Covering the helical face of a cellobiose phosphotransferase component: a minibinder, mutation by mutation

The binder covers a long helical face of its target, the cellobiose-specific phosphotransferase system component IIA from Pseudogracilibacillus auburnensis. This protein belongs to a bacterial system that takes up sugars while phosphorylating them. The covered surface is mostly greasy, built from leucine, isoleucine, valine, methionine and phenylalanine side chains, with acidic and polar groups around them. Every structure and outcome here is computed; no effect described has been checked in an experiment.

Target sequence: MEHEIIQLIVHSMDATELFLESITKAKNNNWNEVKQLINEGNQRLKKAQKVREIFLKNENCEEIEQSLKIAIALQSVKNAEVVKENCIAFSSYFKKMSRLENIPI
Starting binder sequence: MLEFFEKKISNQQQIEKDAKKLHKKLLKRYKKLKKKLASKSDDDDDDDDVEELAAEIKFFEILLRKSRRLIEKIEEIKEFFEKLAKEAQ

Folding the sequences together gives this model.
Amino acid sequence: MEHEIIQLIVHSMDATELFLESITKAKNNNWNEVKQLINEGNQRLKKAQKVREIFLKNENCEEIEQSLKIAIALQSVKNAEVVKENCIAFSSYFKKMSRLENIPI
Amino acid sequence: MLEFFEKKISNQQQIEKDAKKLHKKLLKRYKKLKKKLASKSDDDDDDDDVEELAAEIKFFEILLRKSRRLIEKIEEIKEFFEKLAKEAQ
């Protein structure tokens, strides 16, 4: 159980970092890397979400769980907020920098 | 557009607060593990438990480094959003 909680934290942190890195690549117009980083971030986020679902299905959740569950829930919320912010920032930035050009996303 | 970036900055501030809270919890666990290892060294135990505890401590050192790097990246992106908000004025 503690191992699975730590794996959830690691997957969530990895997803968040990949999404944040995608913003850095968007600043530099590296749109192929943006696409790749978002895809990799989504893969990590899916793993975190699966572990969260398994964990929430488990009946044995008491004292250690409460401390680490709060951390996992906060990280999961941050991942969702980062993904949302990344998508919104990319859309706004893309519209400002794009005119008639087809820009791969 | 300005209101949009102000909301993103506010969201980034909350993410930063939450990431710092997670880092604090990880650091607390790390310190507990180090105290446990020091206790076993005094008992003069030679079994595999010391090696497993040392490996767990090294893993948490990596995890803390990842957590700190994440906090720095969150702050970097917050500053980027602040720059965009200023340009949108």
């Amino acid at each position: 159980m503690e191992h699975e909680i730590i794996q959830l934290i690691v997957h969530s942190m990895d997803a968040t970092e990949l999404f944040l890195e995608s913003i850095t690549k968007a600043k530099n117009n590296n749109w192929n890397e943006v696409k790749q980083l978002i895809n990799e971030g989504n893969q990590r986020l899916k793993k975190a979400q699966k572990v969260r679902e398994i964990f929430l299905k488990n009946e044995n959740c008491e004292e250690i769980e409460q401390s680490l569950k709060i951390a996992i829930a906060l990280q999961s919320v941050k991942n969702a907020e980062v993904v949302k912010e990344n998508c919104i920032a990319f859309s706004s930035y893309f519209k400002k920098m794009s005119r008639l050009e087809n820009i791969p996303i | 557009m300005l209101e949009f970036f102000e909301k993103k900055i506010s969201n980034q501030q909350q993410i930063e607060k939450d990431a710092k809270k997670l880092h604090k919890k990880l650091l607390k666990r790390y310190k507990k593990l180090k105290k446990k290892l020091a206790s076993k060294s005094d008992d003069d135990d030679d079994d595999d438990d010391v090696e497993e505890l040392a490996a767990e401590i090294k893993f948490f050192e990596i995890l803390l480094r990842k957590s700190r790097r994440l906090i720095e990246k969150i702050e970097e992106i917050k500053e980027f959003f602040e720059k965009l908000a200023k340009e949108a004025q």

The 89-residue binder lays two helices on this face. In helix 1, Ile15 rests on target Val82, Leu22 on target Ile9, and Arg29 pairs with target Glu2. In helix 2, Phe59 and Phe60 cover target Ile6, while Leu63, Leu70, Ile77, Phe80 and Phe81 continue the nonpolar contact along Met13, Leu20 and Ile23. Lys66, Arg69 and Lys73 form salt bridges with target Asp14, Glu17 and Glu21.

The first mutant carries Ile77→Thr + Phe80→Trp, both in helix 2, and is a poorer predicted binder than the starting design. Ile77 touches target Leu20 and Ile23; Thr77 keeps only Leu20. Trp80 holds Ile23 and Lys27 and adds target Phe90 and Phe94. Threonine's smaller, more polar side chain may suit this greasy patch less, but the two mutations are not separated. The starting design remains the working design.

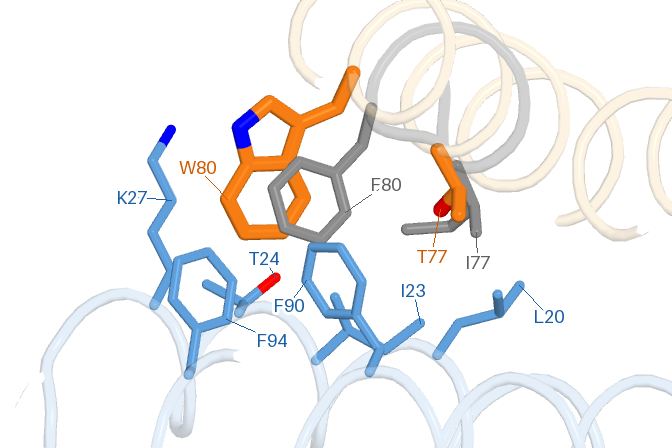
Binder mutations Phe80→Trp and Ile77→Thr near target Leu20, Ile23, Lys27, Phe90 and Phe94, with the old side chains gray, the new ones orange and the target's residues blue. In every panel, a dashed line is a polar contact in that particular model; the text goes by what most predictions agree on, which may be fewer bonds.

Next comes Lys8→Tyr in helix 1, computed to be neutral. Lys8 only grazes target Asn86 and Ala89, whereas Tyr8 lies against both and reaches Phe90. Binder Phe4 and Phe5 also gain contact with Phe90, but Arg29 now sits near target Lys69, a like charge that may offset some of the gain. The mutation is not carried forward.

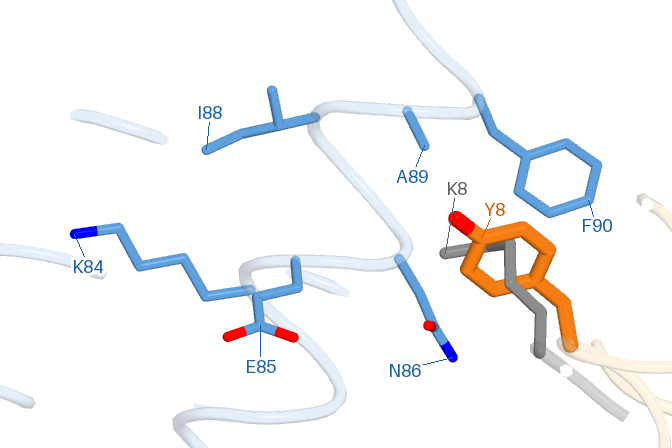
Binder mutation Lys8→Tyr beside target Asn86, Ala89 and Phe90.

Lys25→Tyr, in the middle of helix 1, is computed to be favorable. Lys25 has no lasting contact with the target; Tyr25 settles against target Ile9, Lys69 and Ile72. An aromatic ring probably suits this largely nonpolar spot better than a charged, flexible chain. Elsewhere, Phe80 gains target Phe94 and Leu63 loses Met13. Tyr25 enters the working design.

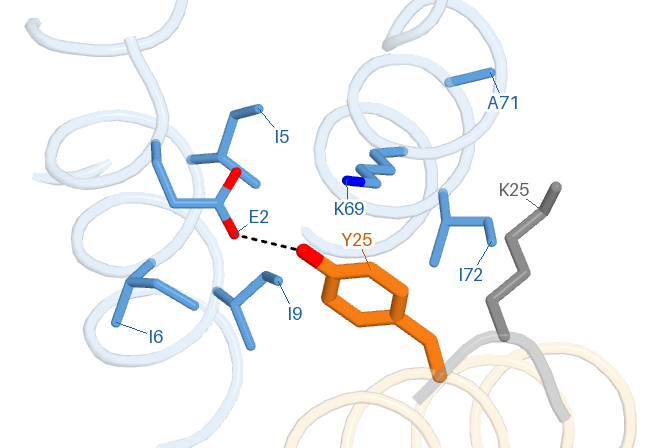
Binder mutation Lys25→Tyr near target Ile9, Lys69 and Ile72.

Ile15→His + Leu22→Tyr changes two helix 1 residues that face the target, and the mutant is a far poorer predicted binder. In the working design, Ile15 fills the space beside target Asn79, Val82 and Val83, and Leu22 lies on Ile9 and Met13. The model gives no trustworthy placement for the mutant, so its new contacts cannot be read. Both mutations bring polarity to nonpolar positions, a plausible problem, though the pair does not show which matters more. Neither is kept.

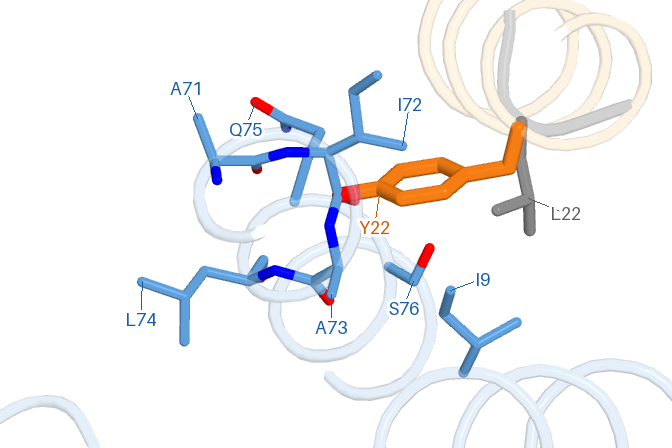
Binder mutation Leu22→Tyr, laid onto the earlier design's pose, near target Ile9, Ile72, Gln75 and Ser76.

Tyr25→Phe + Arg69→His is computed to make no real difference. Phe25 keeps all of Tyr25's contacts, with target Ile9, Lys69 and Ile72. In helix 2, His69 replaces Arg69's salt bridge to target Glu17 with a hydrogen bond and packing against the same residue. The likely reading is that each replacement preserves enough of the original interaction, although opposing effects could cancel. Tyr25 and Arg69 stay.

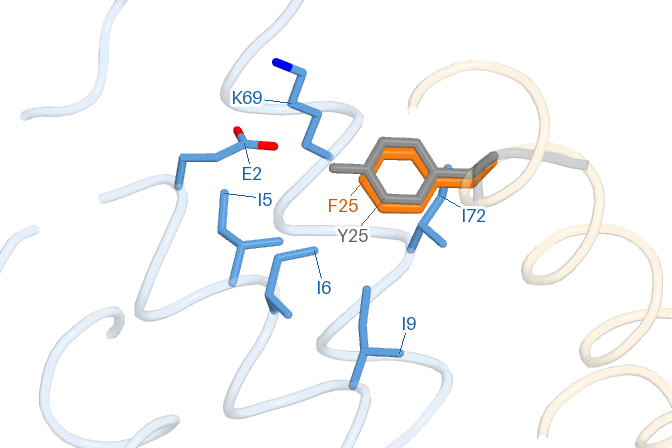
Binder mutation Tyr25→Phe near target Ile9, Lys69 and Ile72.

With Phe5→Tyr + Phe60→Trp, one mutation in each helix, the mutant is a better predicted binder. Tyr5 still covers target Phe90 and Tyr93, as Phe5 does, and Trp60 still covers Ile6. The one listed change elsewhere is a loss, Phe80's contact with target Phe94. The contacts therefore do not explain the gain, nor do they divide it between the two mutations. Both join the working design.

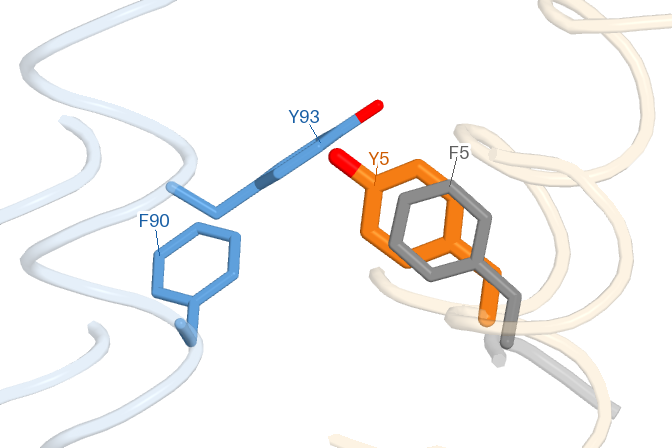
Binder mutation Phe5→Tyr beside target Phe90 and Tyr93.

Leu22→Tyr now appears by itself, and it is computed to be strongly unfavorable. Leu22 sits on target Ile9, Met13 and Ile72. Tyr22 keeps Ile72 but gives up Ile9 and Met13, turning to Gln75 and Ser76; its side chain hydrogen-bonds to the backbone of Ser76 and to Asn79. Binder Phe4, Asn11 and Ile15 also lose contacts. New polar contacts apparently do not repay the lost nonpolar ones. Leu22 remains.

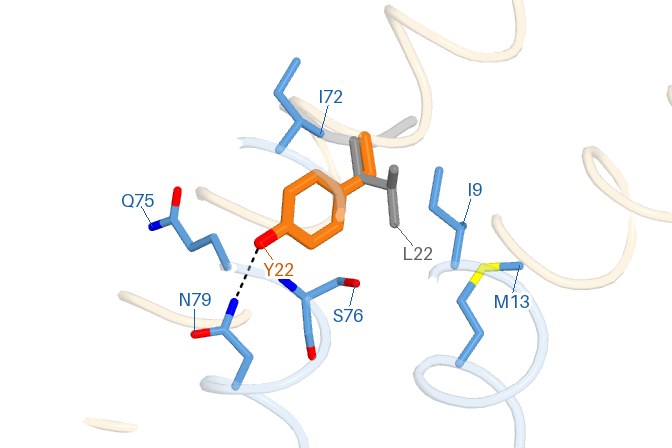
Binder mutation Leu22→Tyr near target Ile9, Met13, Ile72, Gln75, Ser76 and Asn79.

At the start of the chain, before helix 1, Met1→Phe gives a poorer predicted binder. Met1 rests against target Tyr93, and so does Phe1. With the same contact present before and after, the interface offers no explanation for the drop. The working design keeps Met1.

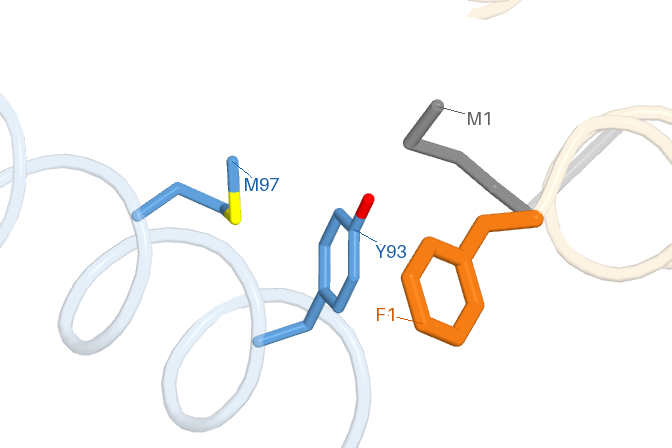
Binder mutation Met1→Phe beside target Tyr93 and Met97.

Phe4→Ala + Leu22→Arg, both in helix 1, is computed to be highly unfavorable. Phe4 covers target Ala89, Phe90 and Tyr93, while Leu22 holds Ile9, Met13 and Ile72. No reliable pose emerges for the mutant, so the fate of these contacts is unknown. Alanine removes a large aromatic surface and arginine puts a charge in a greasy site; either could plausibly hurt, and the pair cannot tell them apart. The mutant is set aside.

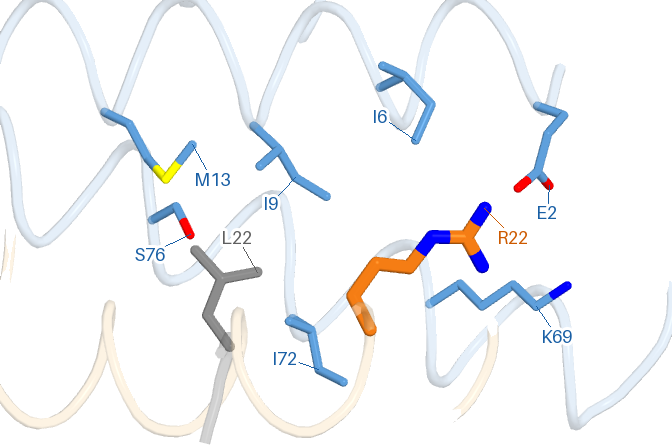
Binder mutation Leu22→Arg, laid onto the earlier design's pose, near target Ile9, Met13 and Ile72.

Toward the end of helix 2, Glu76→Gln + Leu84→Ala produces a poorer predicted binder. Glu76 makes only marginal contact with target Thr24, and Gln76 makes none that lasts. Leu84 lies on target Phe90, a contact that the short Ala84 loses. Lys73 also drops its hydrogen bond to Thr24, and Phe80 leaves Ile23. The lost nonpolar surface at position 84 is a reasonable suspect, but not an isolated one. Glu76 and Leu84 stay.

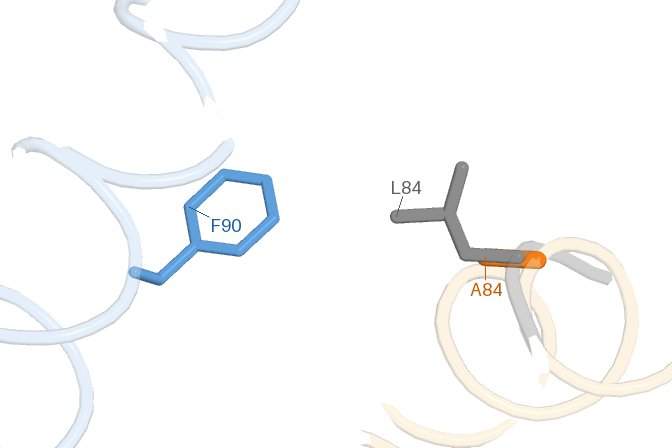
Binder mutation Leu84→Ala beside target Phe90.

Lys8→Leu + Asn11→Asp, one helical turn apart in helix 1, is computed to be favorable. Lys8 touches target Asn86; Leu8 does too and adds Phe90. Asp11 retains Asn11's packing on Val82 and its hydrogen bond to Asn86. Leucine's nonpolar side chain may suit Phe90, yet Tyr8 also reached Phe90 in the starting design without a gain, so that contact alone is not a full account, and Asp11 may contribute. Both mutations enter the working design.

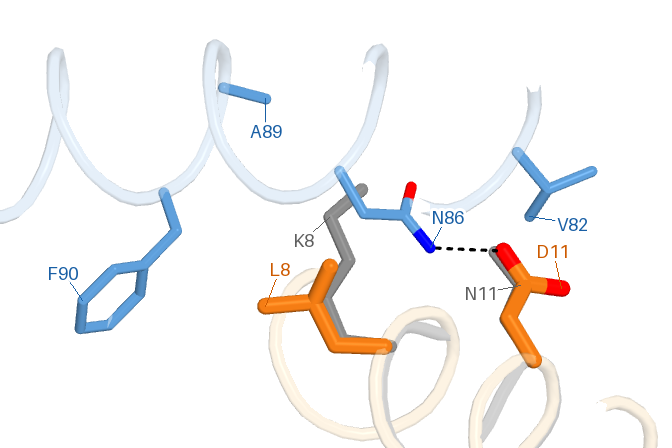
Binder mutations Asn11→Asp and Lys8→Leu near target Val82, Asn86 and Phe90.

Leu26→Ile, also in helix 1, is computed to be neutral. Leu26 has no steady contact with the target, while Ile26 touches Met13. Leu63 gains target Val10, but Ile74 loses Leu20. These small exchanges between similar nonpolar side chains may simply balance. Leu26 is retained.

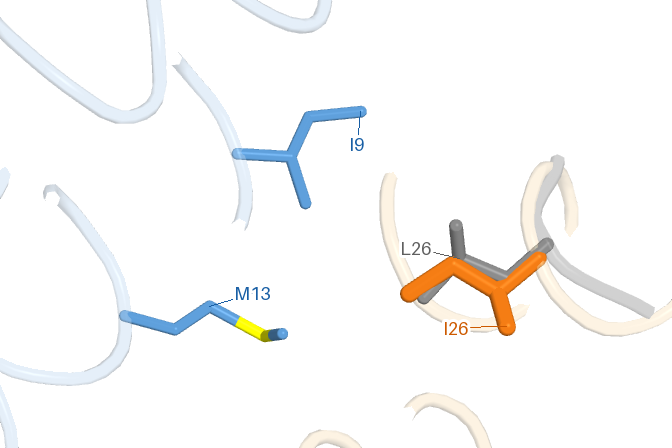
Binder mutation Leu26→Ile near target Ile9 and Met13.

For Arg29→Thr + Ile77→Val, the predicted binding is about level with the working design. Arg29 pairs with target Glu2 but also sits near the like-charged Lys69; Thr29 has neither interaction. Val77 keeps Ile77's hold on Leu20 and Ile23. Losing an attraction and a repulsion together may leave little net change at position 29. Neither mutation is adopted.

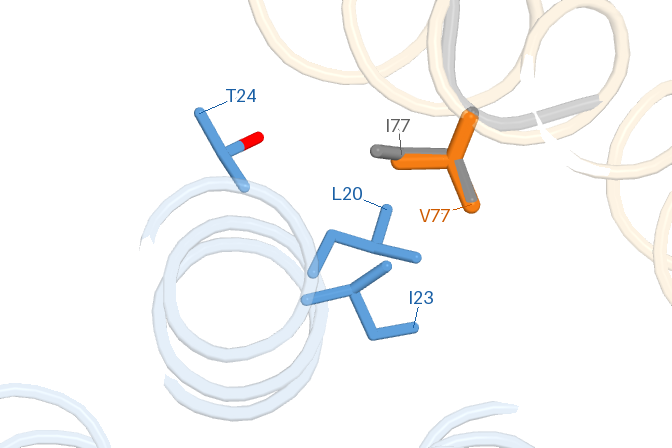
Binder mutation Ile77→Val near target Leu20 and Ile23.

Met1→Asp + Ile77→Val likewise leaves the prediction essentially unchanged. Met1 has no steady contact in the current working design, whereas the backbone of residue 1 in the mutant hydrogen-bonds to target Tyr93. Val77 again covers Leu20 and Ile23, consistent with valine being similar enough to isoleucine here. The working design stands.

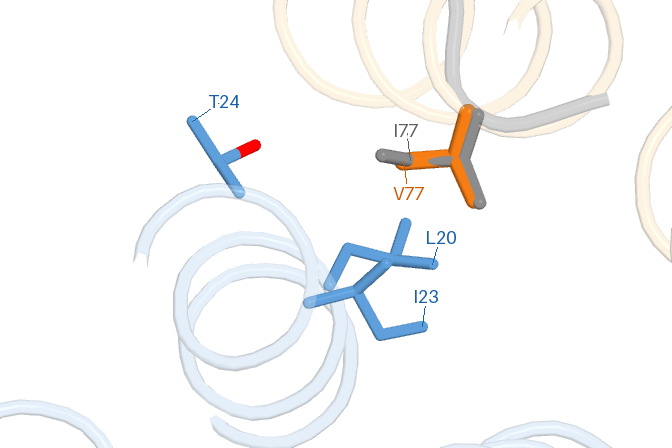
Binder mutation Ile77→Val, in the mutant that also carries Met1→Asp, near target Leu20 and Ile23.

Phe80→Ile, in helix 2, is computed to have no clear effect. Phe80 spans target Ile23, Lys27 and Phe90; the smaller Ile80 keeps only Lys27. The loss of two contacts without a clear penalty suggests that they contribute modestly, or that something unseen compensates. Phe80 stays in place.

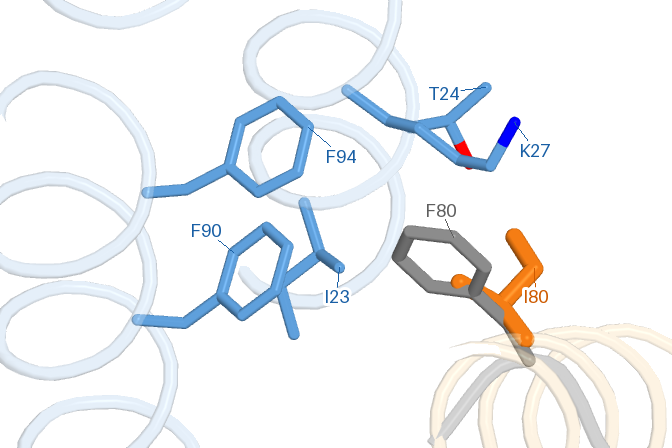
Binder mutation Phe80→Ile near target Ile23, Lys27 and Phe90.

Lys7→Ser + Glu56→Arg is a predicted match for the working design. Lys7 merely brushes target Asn86, and Ser7 has no lasting contact. At position 56, neither the glutamate nor the arginine holds on to the target. Side chains this loosely engaged would be expected to matter little. The mutant is not carried forward.

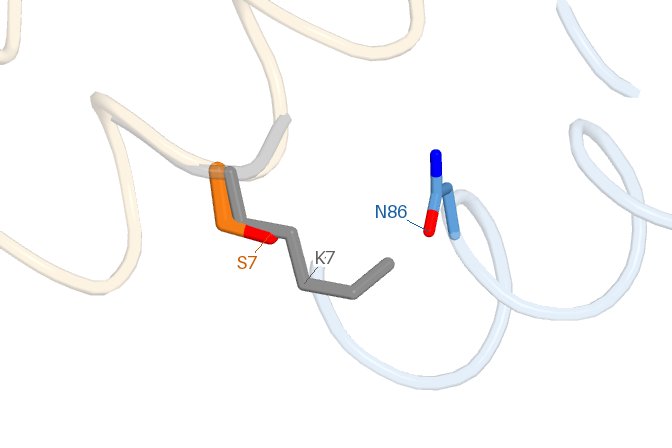
Binder mutation Lys7→Ser beside target Asn86.

Leu8→Val + Arg29→Lys, both in helix 1, is computed to be neutral. Val8 keeps target Asn86 but loses Phe90, as its smaller size might suggest. Lys29 preserves the salt bridge to Glu2 and is no longer close to Lys69. Tyr25 gains a hydrogen bond to Glu2 but leaves Ile72, while Tyr5 and Ile15 each lose a contact. Gains and losses may cancel. Leu8 and Arg29 remain.

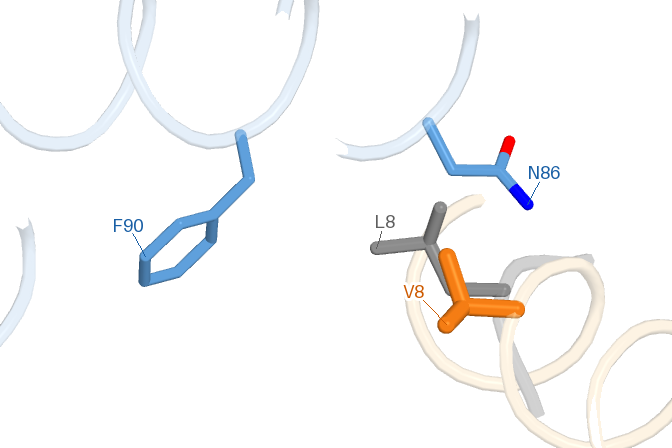
Binder mutation Leu8→Val beside target Asn86 and Phe90.

Met1→Asp, now alone, is again computed to change nothing appreciable. Met1 has no steady contact, and Asp1 does little more than graze target Tyr93. A charged side chain seems tolerable at this loosely held end, and the working design keeps its methionine.

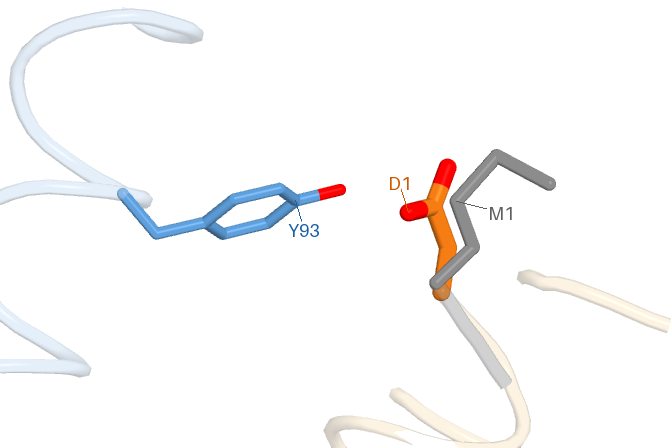
Binder mutation Met1→Asp beside target Tyr93.

The best design overall is therefore the one carrying Lys25→Tyr, Phe5→Tyr, Phe60→Trp, Lys8→Leu and Asn11→Asp. It is a far better predicted binder than the starting design, and its modelled interface is confident.

Final binder sequence: MLEFYEKLISDQQQIEKDAKKLHKYLLKRYKKLKKKLASKSDDDDDDDDVEELAAEIKFWEILLRKSRRLIEKIEEIKEFFEKLAKEAQ

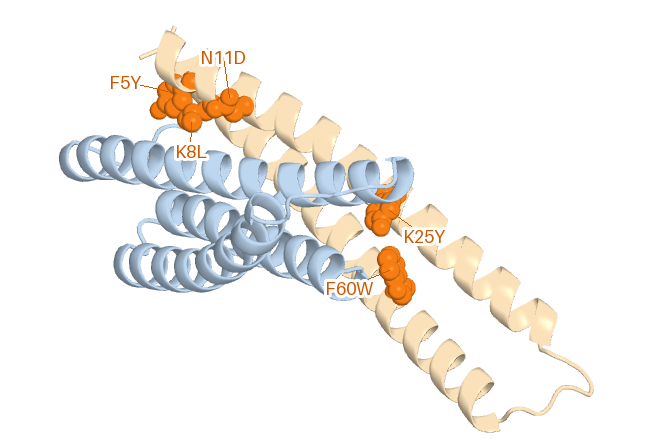
The whole final complex, with the target pale blue, the binder pale orange and the side chains that differ from the start shown as orange spheres.

What the predictions favor for this target is a continuous nonpolar seam with polar partners around it. The clearest demand is at binder position 22: leucine fits target Ile9, Met13 and Ile72, tyrosine alone is strongly unfavorable, and arginine appears only in a highly unfavorable pair. Position 25 favors an aromatic side chain over lysine; tyrosine earns its place alone, and phenylalanine looks equivalent, though tested only with a second mutation.

Around target Phe90, the predictions favor keeping Phe4 and Leu84, with the caution that their alanine replacements were never tested alone. Leu8, Asp11, Tyr5 and Trp60 belong to favorable pairs, so their individual shares remain open. Ile15 is best left nonpolar, again on paired evidence. Position 77 accepts valine, while threonine appears only in an unfavorable pair; position 80 tolerates isoleucine.

Among charged positions, Lys66 and Lys73 face target Asp14 and Glu21 and are sensible to keep, though neither was varied. Arg69 and Arg29 look replaceable, within the pairs tried. At position 1, aspartate is tolerated and phenylalanine is not favored. Above all, avoid putting polar or charged side chains into the seam at position 22, and do not assume that an added contact means a better predicted binder.